# Minibinder substitutions against citrate lyase holo-[acyl-carrier protein] synthase

The target was citrate lyase holo-[acyl-carrier protein] synthase from Pseudomonadota.

Target sequence: MDTVLAPTPAQTRSPAGPVSLPVTLAEMLDARDRRAERQRMVLDRYQAPVLSVTLVMPGPVKDTPDSRFVMETAAGELDALFARTGWPVLFHLPVWGWTGAEALYAVDADARDLKRAAAALEDGHPLGRLWDLDVLCPRGGGLSRTALGLAPRRCLVCGEAGHACARSRRHPLDEVLAAIEERVNACRAR

Starting minibinder: GEEEEEKKEEIMDKVFDVYEKSLEDGDSKNKIFKKLKKKFGDEFLDVLEYFVFHYPLFAQIFSIIQ

The predicted pose of the binder on its target:
Amino acid sequence: MDTVLAPTPAQTRSPAGPVSLPVTLAEMLDARDRRAERQRMVLDRYQAPVLSVTLVMPGPVKDTPDSRFVMETAAGELDALFARTGWPVLFHLPVWGWTGAEALYAVDADARDLKRAAAALEDGHPLGRLWDLDVLCPRGGGLSRTALGLAPRRCLVCGEAGHACARSRRHPLDEVLAAIEERVNACRAR
Amino acid sequence: GEEEEEKKEEIMDKVFDVYEKSLEDGDSKNKIFKKLKKKFGDEFLDVLEYFVFHYPLFAQIFSIIQ
Repeated sequence: MDTVLAPTPAQTRSPAGPVSLPVTLAEMLDARDRRAERQRMVLDRYQAPVLSVTLVMPGPVKDTPDSRFVMETAAGELDALFARTGWPVLFHLPVWGWTGAEALYAVDADARDLKRAAAALEDGHPLGRLWDLDVLCPRGGGLSRTALGLAPRRCLVCGEAGHACARSRRHPLDEVLAAIEERVNACRAR
Repeated sequence: GEEEEEKKEEIMDKVFDVYEKSLEDGDSKNKIFKKLKKKFGDEFLDVLEYFVFHYPLFAQIFSIIQ
């Protein structure tokens, strides 16, 4: 049995109630390394594209009731996508933790089709700017938007290219957090 | 002090130059991260730490880089 790929009960359950602890850069980099290891193992095991889900959560607090709602909404939209495309899901692992929710899917689909669909969800859904839907190939690594001729990710506040807004430091933290809260509250009220 | 923050801002601008060029070239986010770490070493980690605490849109970049 491959225990790295088998979720524990804590890893498969959506945490209930508030948990808000700041994370450090070291913890985020460790989470990145662990995520990369999981991605590598799933790619090797299934030899199919992997969709890796992380959240765009500014500031040091990564795990909140709102961020859990954002991840649960992403999971629902992805379930709906897989149902309407008929793409088989070969493996699914949600990972809940203090460094922020993550999820991993192995999907029997063309990698470029999967990336285009993922990018469309990011661009079209009210919470889509809070998702990072990364597609990894068994050979050749990750697929970028640029490699597929897609526009870059947009700033969740102003709609300009996200990297340009970040570089300019245009939006203070309270403005970004307020924009996130507004999006989440509007989506919850639906 | 003031000189240390100016140094981090200068490194940050250079980091964005490399990031934006790599993005235009179609590099994957893992490739971009590896390039930044190789080119800037510990200075990149210092800039990342500075971004995490002082510039909220860094989460968007950091998530993309990861």

None of these binders was made or tested; all structures and binding effects are predictions.

## The binder's first helix and the loop around position 56

The first mutant combined P56V/L57R. The binder's Pro56 had rested on the target's Leu173, and its Leu57 on the target's Cys165, Ala166, His171 and Val176. The pair ranked about level with the starting design, which remained the running best. Val56 kept the proline's contact, while Arg57 lay against the target's Arg169 in a shifted pose. Bringing two positive charges together carried no evident net cost.

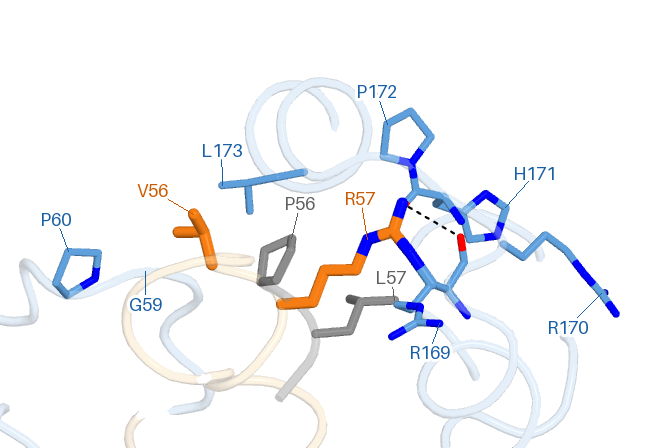
P56V/L57R near target residues 169–173, with the old binder laid onto the new pose, old side chains gray, new ones orange and target residues blue. In every panel, a dashed line is a polar contact in that particular model; the discussion ignores those that don't recur across predictions.

D13E/L23S altered the first helix. Asp13 had made a backbone hydrogen bond to the target's Arg167, while Leu23 had made one to the target's Thr146 and leaned on its His163. Predicted binding hardly moved. Glu13 added salt bridges to the target's Arg167 and Arg169, and Ser23 kept only the backbone bond, so gains and losses may have cancelled.

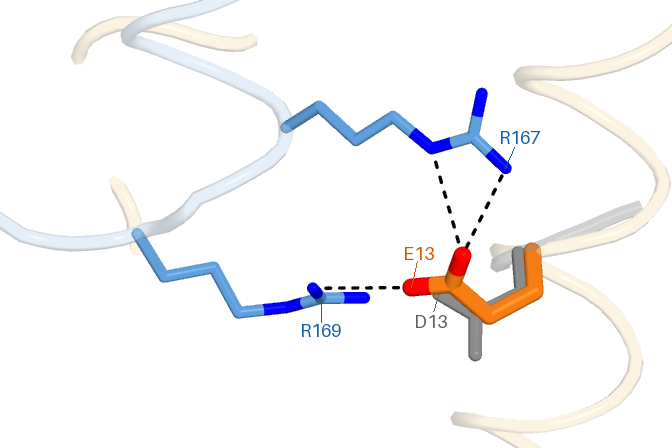
D13E beside the target's Arg167 and Arg169.

Y19E replaced a binder tyrosine that also lay against the target's His163. This mutant performed much like the running best in silico. Glu19 only grazed the histidine, but new hydrogen bonds from the binder's Tyr55 to the target backbone may have compensated.

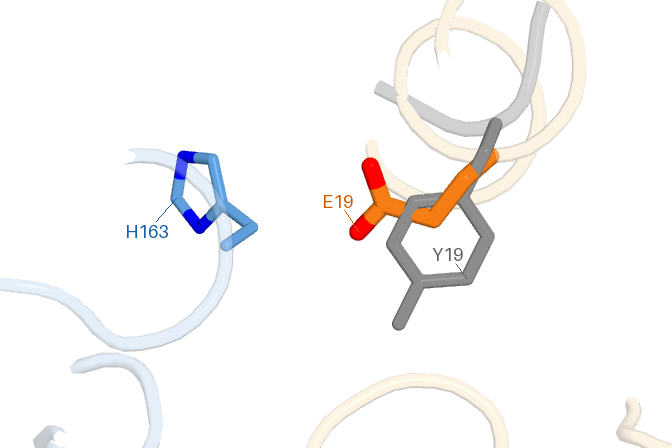
Y19E beside the target's His163.

D13E then came alone, lengthening the aspartate whose backbone bonded to the target's Arg167. Expected affinity was essentially unchanged. Glu13 added a salt bridge to that arginine, perhaps redundant because the binder's Asp17 and Glu20 already paired with it.

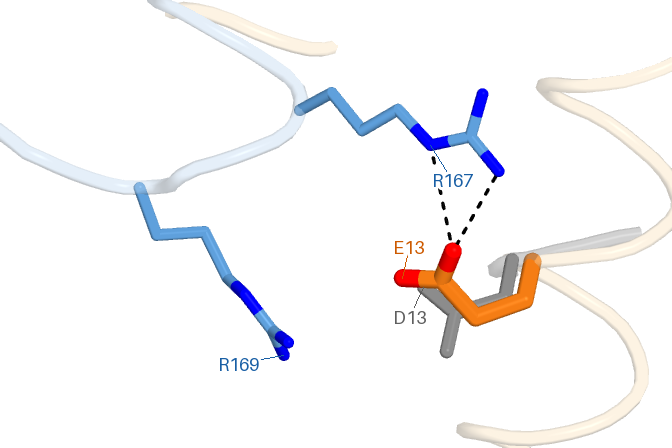
The single substitution D13E with the target's Arg167 and Arg169.

## The binder's third and fourth helices and the loop between them

I61V trimmed a fourth-helix side chain that touched the target's Ala166. The ranking stayed about the same. Val61 met the target's His163 instead, suggesting that either branched hydrophobic residue could fit against this target helix.

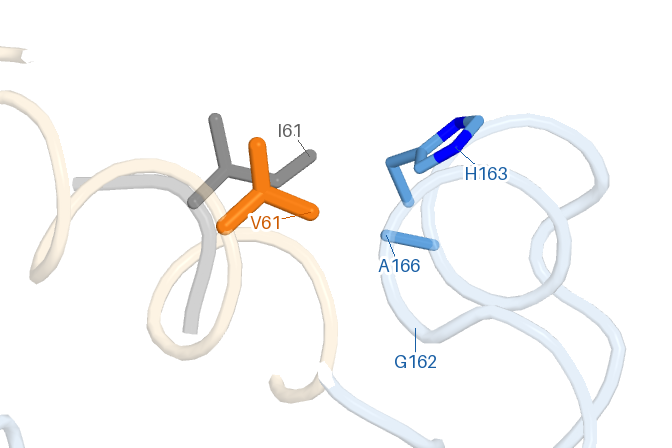
I61V with the target's Gly162, His163 and Ala166.

In the third helix, L45K put a charge where leucine had only brushed the target's Leu25 and Leu29. It was predicted to bind about as well as the starting design. Lys45 stayed at the fringe of the interface, where its charge could probably remain in water.

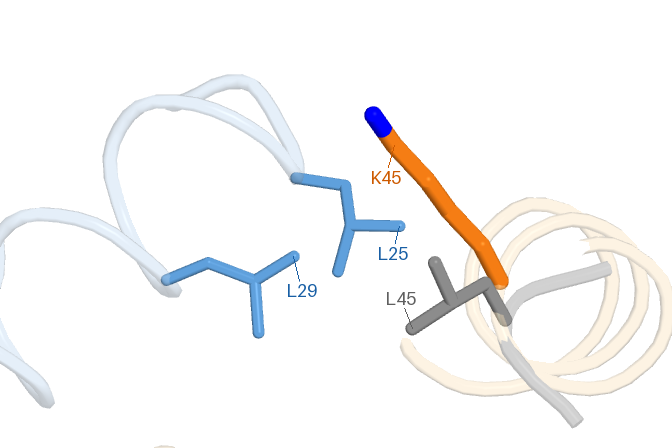
L45K near the target's Leu25 and Leu29.

Y55G removed a loop side chain that had lain against the target's Arg169. The mutant ranked better and became the running best, the first substitution carried forward. Gly55 made only glancing contact with the target's Leu173, so the contacts did not explain the gain. Glycine allows backbone angles that other residues disfavor, which may have eased the loop.

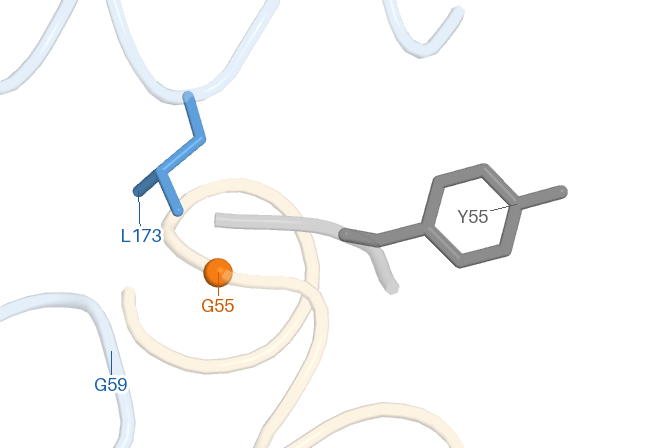
Y55G near the target's Gly59 and Leu173, with the old binder laid onto the new pose.

On that background came Y50F/P56R. Tyr50 had no lasting target contact, and Pro56 now only skimmed the target's His171 and Leu173. The pair made no real difference in silico and was not kept. Phe50 remained uninvolved and Arg56 scarcely reached the target's Arg169, consistent with neither side chain contributing much.

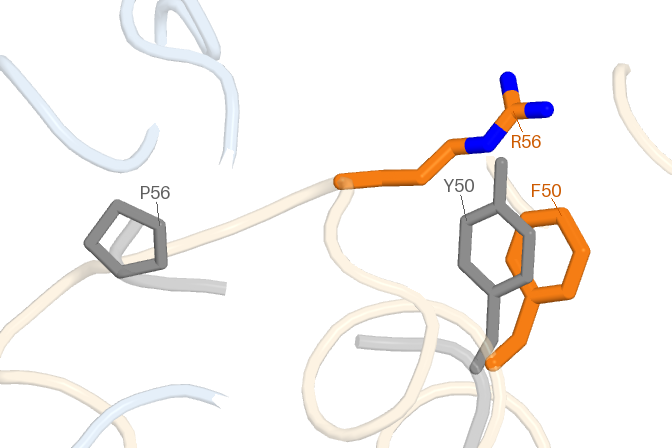
Y50F/P56R with the old binder laid onto the new pose and no target residue near enough to draw.

## Around the target's His163 and Leu29

E20Q/F33Q changed two separate patches. Glu20 had packed against and hydrogen-bonded to the target's His163 and formed a salt bridge with its Arg167. Phe33, in the binder's second helix, had covered the target's Leu29 and Arg32. The mutant was predicted to bind far worse. Gln20 kept the packing but neither polar interaction, and Gln33 hardly reached the target. Losing either the charge or the aromatic surface could have been responsible.

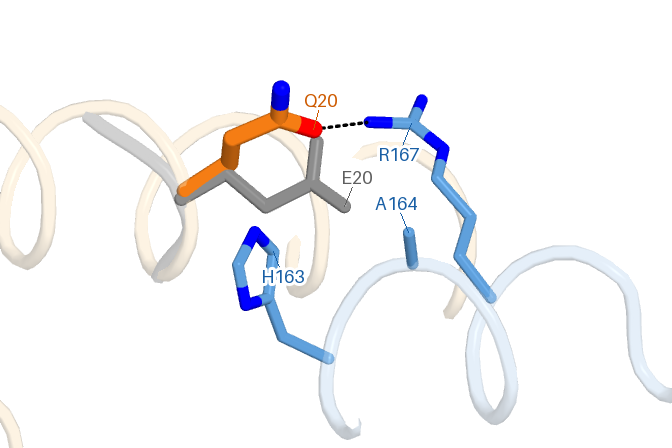
E20Q with the target's His163, Ala164 and Arg167.

L57N made a loop residue polar where leucine, in the running best, rested on the target's Arg169. It ranked about the same, and leucine stayed. Asn57 hydrogen-bonded to the backbone of the target's Cys165 and His171, though such bonds may only have repaid the cost of shedding water.

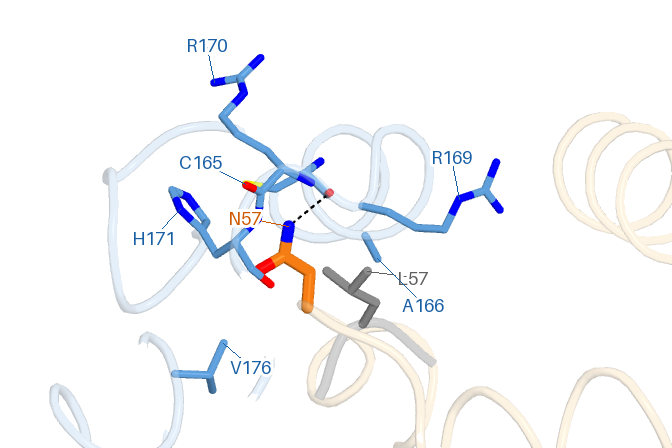
L57N among the target's Cys165, Ala166, Arg169 and His171.

Next was L23H/E49I. Leu23 had contacted the target's Thr146 and His163, and Glu49, in the third helix, had lain along the target's Leu25. This pair underperformed by a wide margin in silico. The pose shifted: His23 kept only the backbone bond to Thr146, Ile49 met the target's Leu29 and Arg32, and the binder's Glu20 lost its hydrogen bond to His163. Serine at position 23 had earlier given up the same packing without evident harm, so histidine's bulk or the change at position 49 seemed a likelier cause.

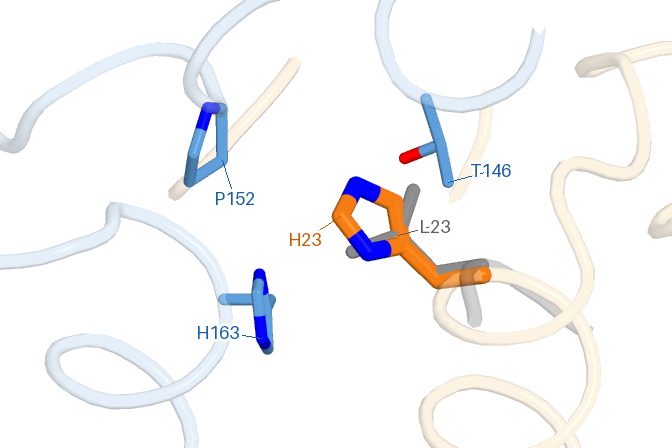
L23H with the target's Thr146, Pro152 and His163.

## The binder's first helix and C-terminus

F16M/Q66L paired a first-helix substitution with one at the chain's end. Phe16 had sat on the target's Ala166 and Arg167, while Gln66 had offered just a backbone hydrogen bond to the target's Arg35. The mutant ranked far better, and both substitutions joined Y55G in the running best.

In a shifted pose, Leu66 nestled against the target's Leu25, Met28 and Leu29, with backbone bonds to its Arg32 and Arg35. Met16 kept the phenylalanine's partners, reached the target's His163 and added a backbone bond to Arg167. Leucine plausibly suited the hydrophobic helix face better than glutamine, and flexible methionine may have helped the binder settle, but neither was tried alone.

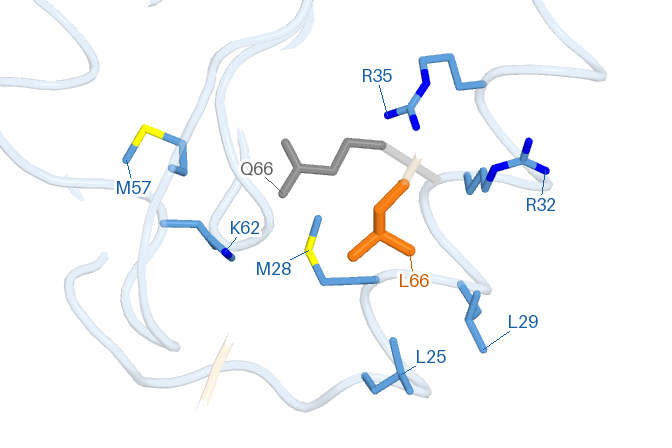
Q66L with the target's Leu25, Met28, Leu29, Arg32 and Arg35.

E9Q neutralized a first-helix glutamate that now formed a salt bridge with the target's Arg170. The substitution was expected to reduce affinity. Gln9 hydrogen-bonded to the target's Arg169 instead, and the binder's Met12 and Met16 slipped off the target's Ala166. Since glutamine is nearly the same size, the charge probably mattered.

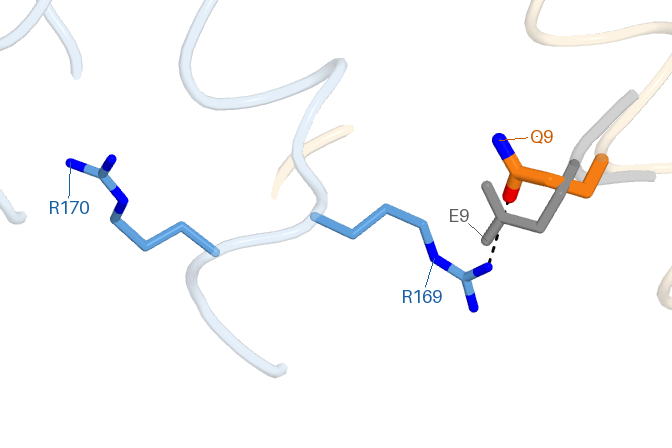
E9Q beside the target's Arg169 and Arg170.

E9Y/F33Q replaced that same glutamate along with the phenylalanine on the target's Leu29 and Arg32. Predicted binding was much worse. Tyr9 leaned on the target's Arg169 without a salt bridge, and Gln33 again made little contact. Both mutants containing F33Q fared very poorly, which suggested a role for the ring without isolating it.

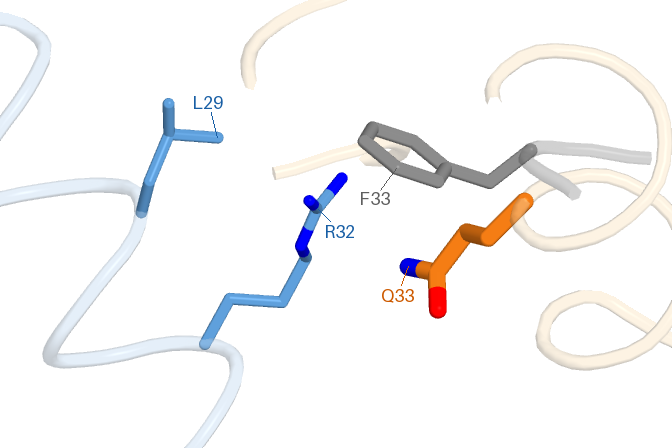
F33Q beside the target's Leu29 and Arg32.

## Around the target's Ser144, Leu25 and Pro60

In G26N/I64H, the original loop glycine had made a backbone bond to the target's Ser144, and Ile64 in the fourth helix had packed against the target's Val56, Asp132 and Arg153. The mutant ranked worse. Asn26 added hydrogen bonds to the target's Thr146 and Ala147, while His64 bonded to Asp132 but left Val56. The new polar contacts may not have made up for lost hydrophobic packing or glycine's flexibility.

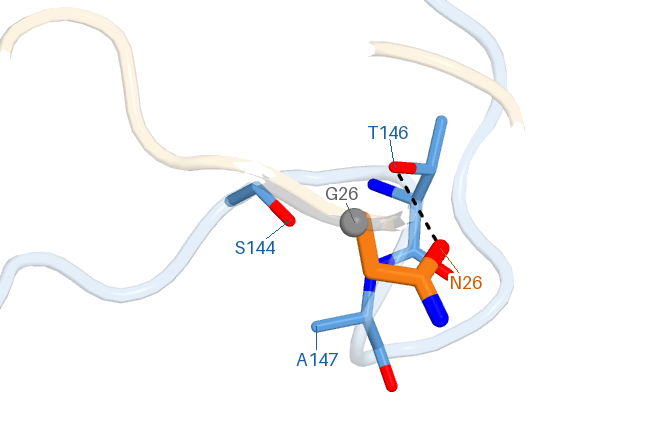
G26N with the target's Ser144, Thr146 and Ala147.

D27T/L45I changed a loop aspartate that just brushed the target's Ser144 and a leucine that by now packed against its Leu25. Together they were predicted to destabilize the complex greatly. Thr27 stayed peripheral, Ile45 made only faint contact, and both of the binder's Met12 and Met16 left the target's Ala166. Position 45 had accepted lysine in an earlier pose, so any need for leucine would have been specific to this one. The local contacts did not fully explain so large a drop.

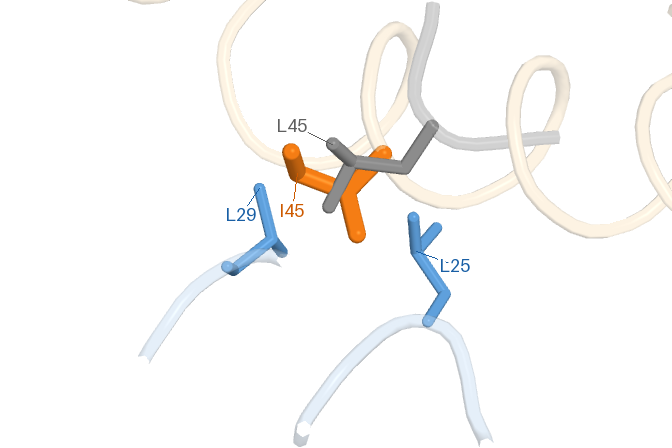
L45I near the target's Leu25 and Leu29.

L48E/G55R introduced two charges. Leu48, in the third helix, had pressed on the target's Leu25, and Gly55 had barely met its Leu173. The result ranked far below the running best. Glu48 largely lost the contact, and Arg55 sat close to the target's Arg169. A carboxylate facing a hydrophobic patch, repulsion between arginines and a stiffer loop were all plausible causes.

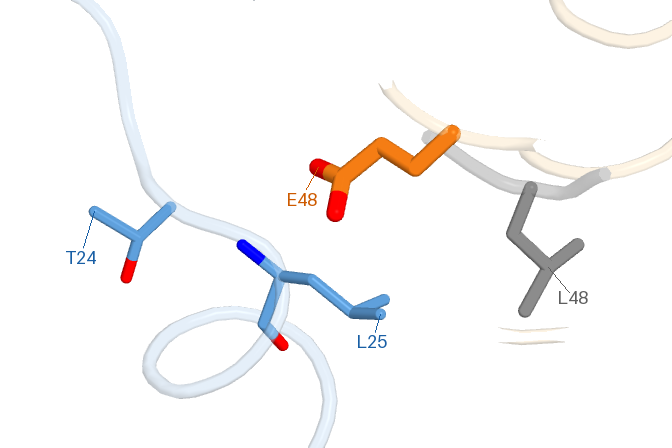
L48E beside the target's Thr24 and Leu25.

F53Y/S63F enlarged two binder side chains. Phe53 had fitted among the target's Thr24, Leu25, Met28, Pro60 and Lys62, and Ser63 had hydrogen-bonded to the backbone of the target's Met57. The pair underperformed in silico. Tyr53 touched only the target's Gly59 and Pro60, while Phe63 traded the hydrogen bond for packing on the target's Met57 and Pro58. Either the added hydroxyl or the new ring may have disturbed a close fit.

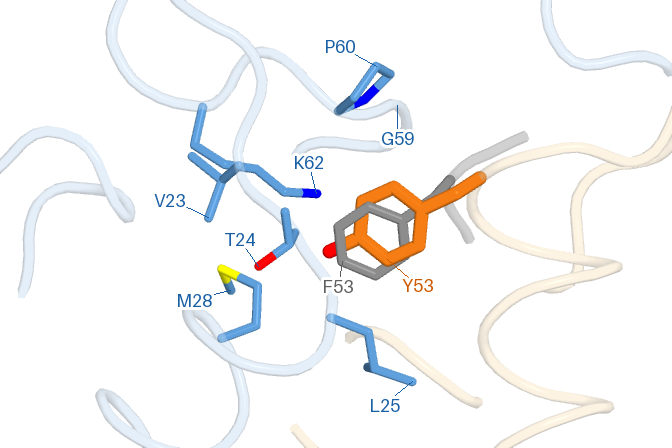
F53Y among the target's Thr24, Leu25, Met28, Gly59, Pro60 and Lys62.

## The whole interface

The best design overall carried F16M/Y55G/Q66L and ranked far better than the start, with a confidently predicted interface.

Final sequence: GEEEEEKKEEIMDKVMDVYEKSLEDGDSKNKIFKKLKKKFGDEFLDVLEYFVFHGPLFAQIFSIIL

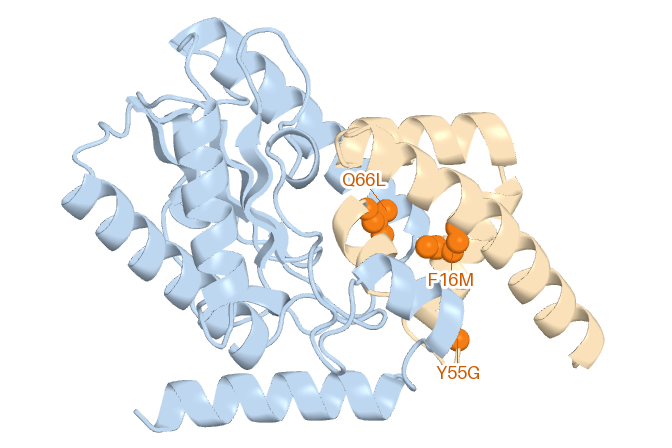
The final complex, with the target pale blue, the binder pale orange and the side chains of F16M/Y55G/Q66L as orange spheres.

The predictions favored hydrophobic cover for the target's Leu25, Met28 and Leu29, supplied by the binder's Phe33, Leu45, Leu48, Phe53 and Leu66. Near the target's Arg167 and Arg170 they favored acidic residues at binder positions 9, 17 and 20, with the most direct evidence for Glu9. The binder's Met16 and Ile61 offered nonpolar surface to the target's His163 and Ala166, its Ile64 did the same for the target's Val56, and glycine was preferred at loop position 55.

The changes to avoid, mostly inferred from paired substitutions, were neutralizing the binder's Glu9 or Glu20, making positions 33, 48, 53 or 64 more polar, and putting a large residue at position 55. Extra hydrogen bonds or salt bridges were not enough to improve predicted binding. The predictions favored keeping the existing charge pairs while covering more of the target's hydrophobic surface.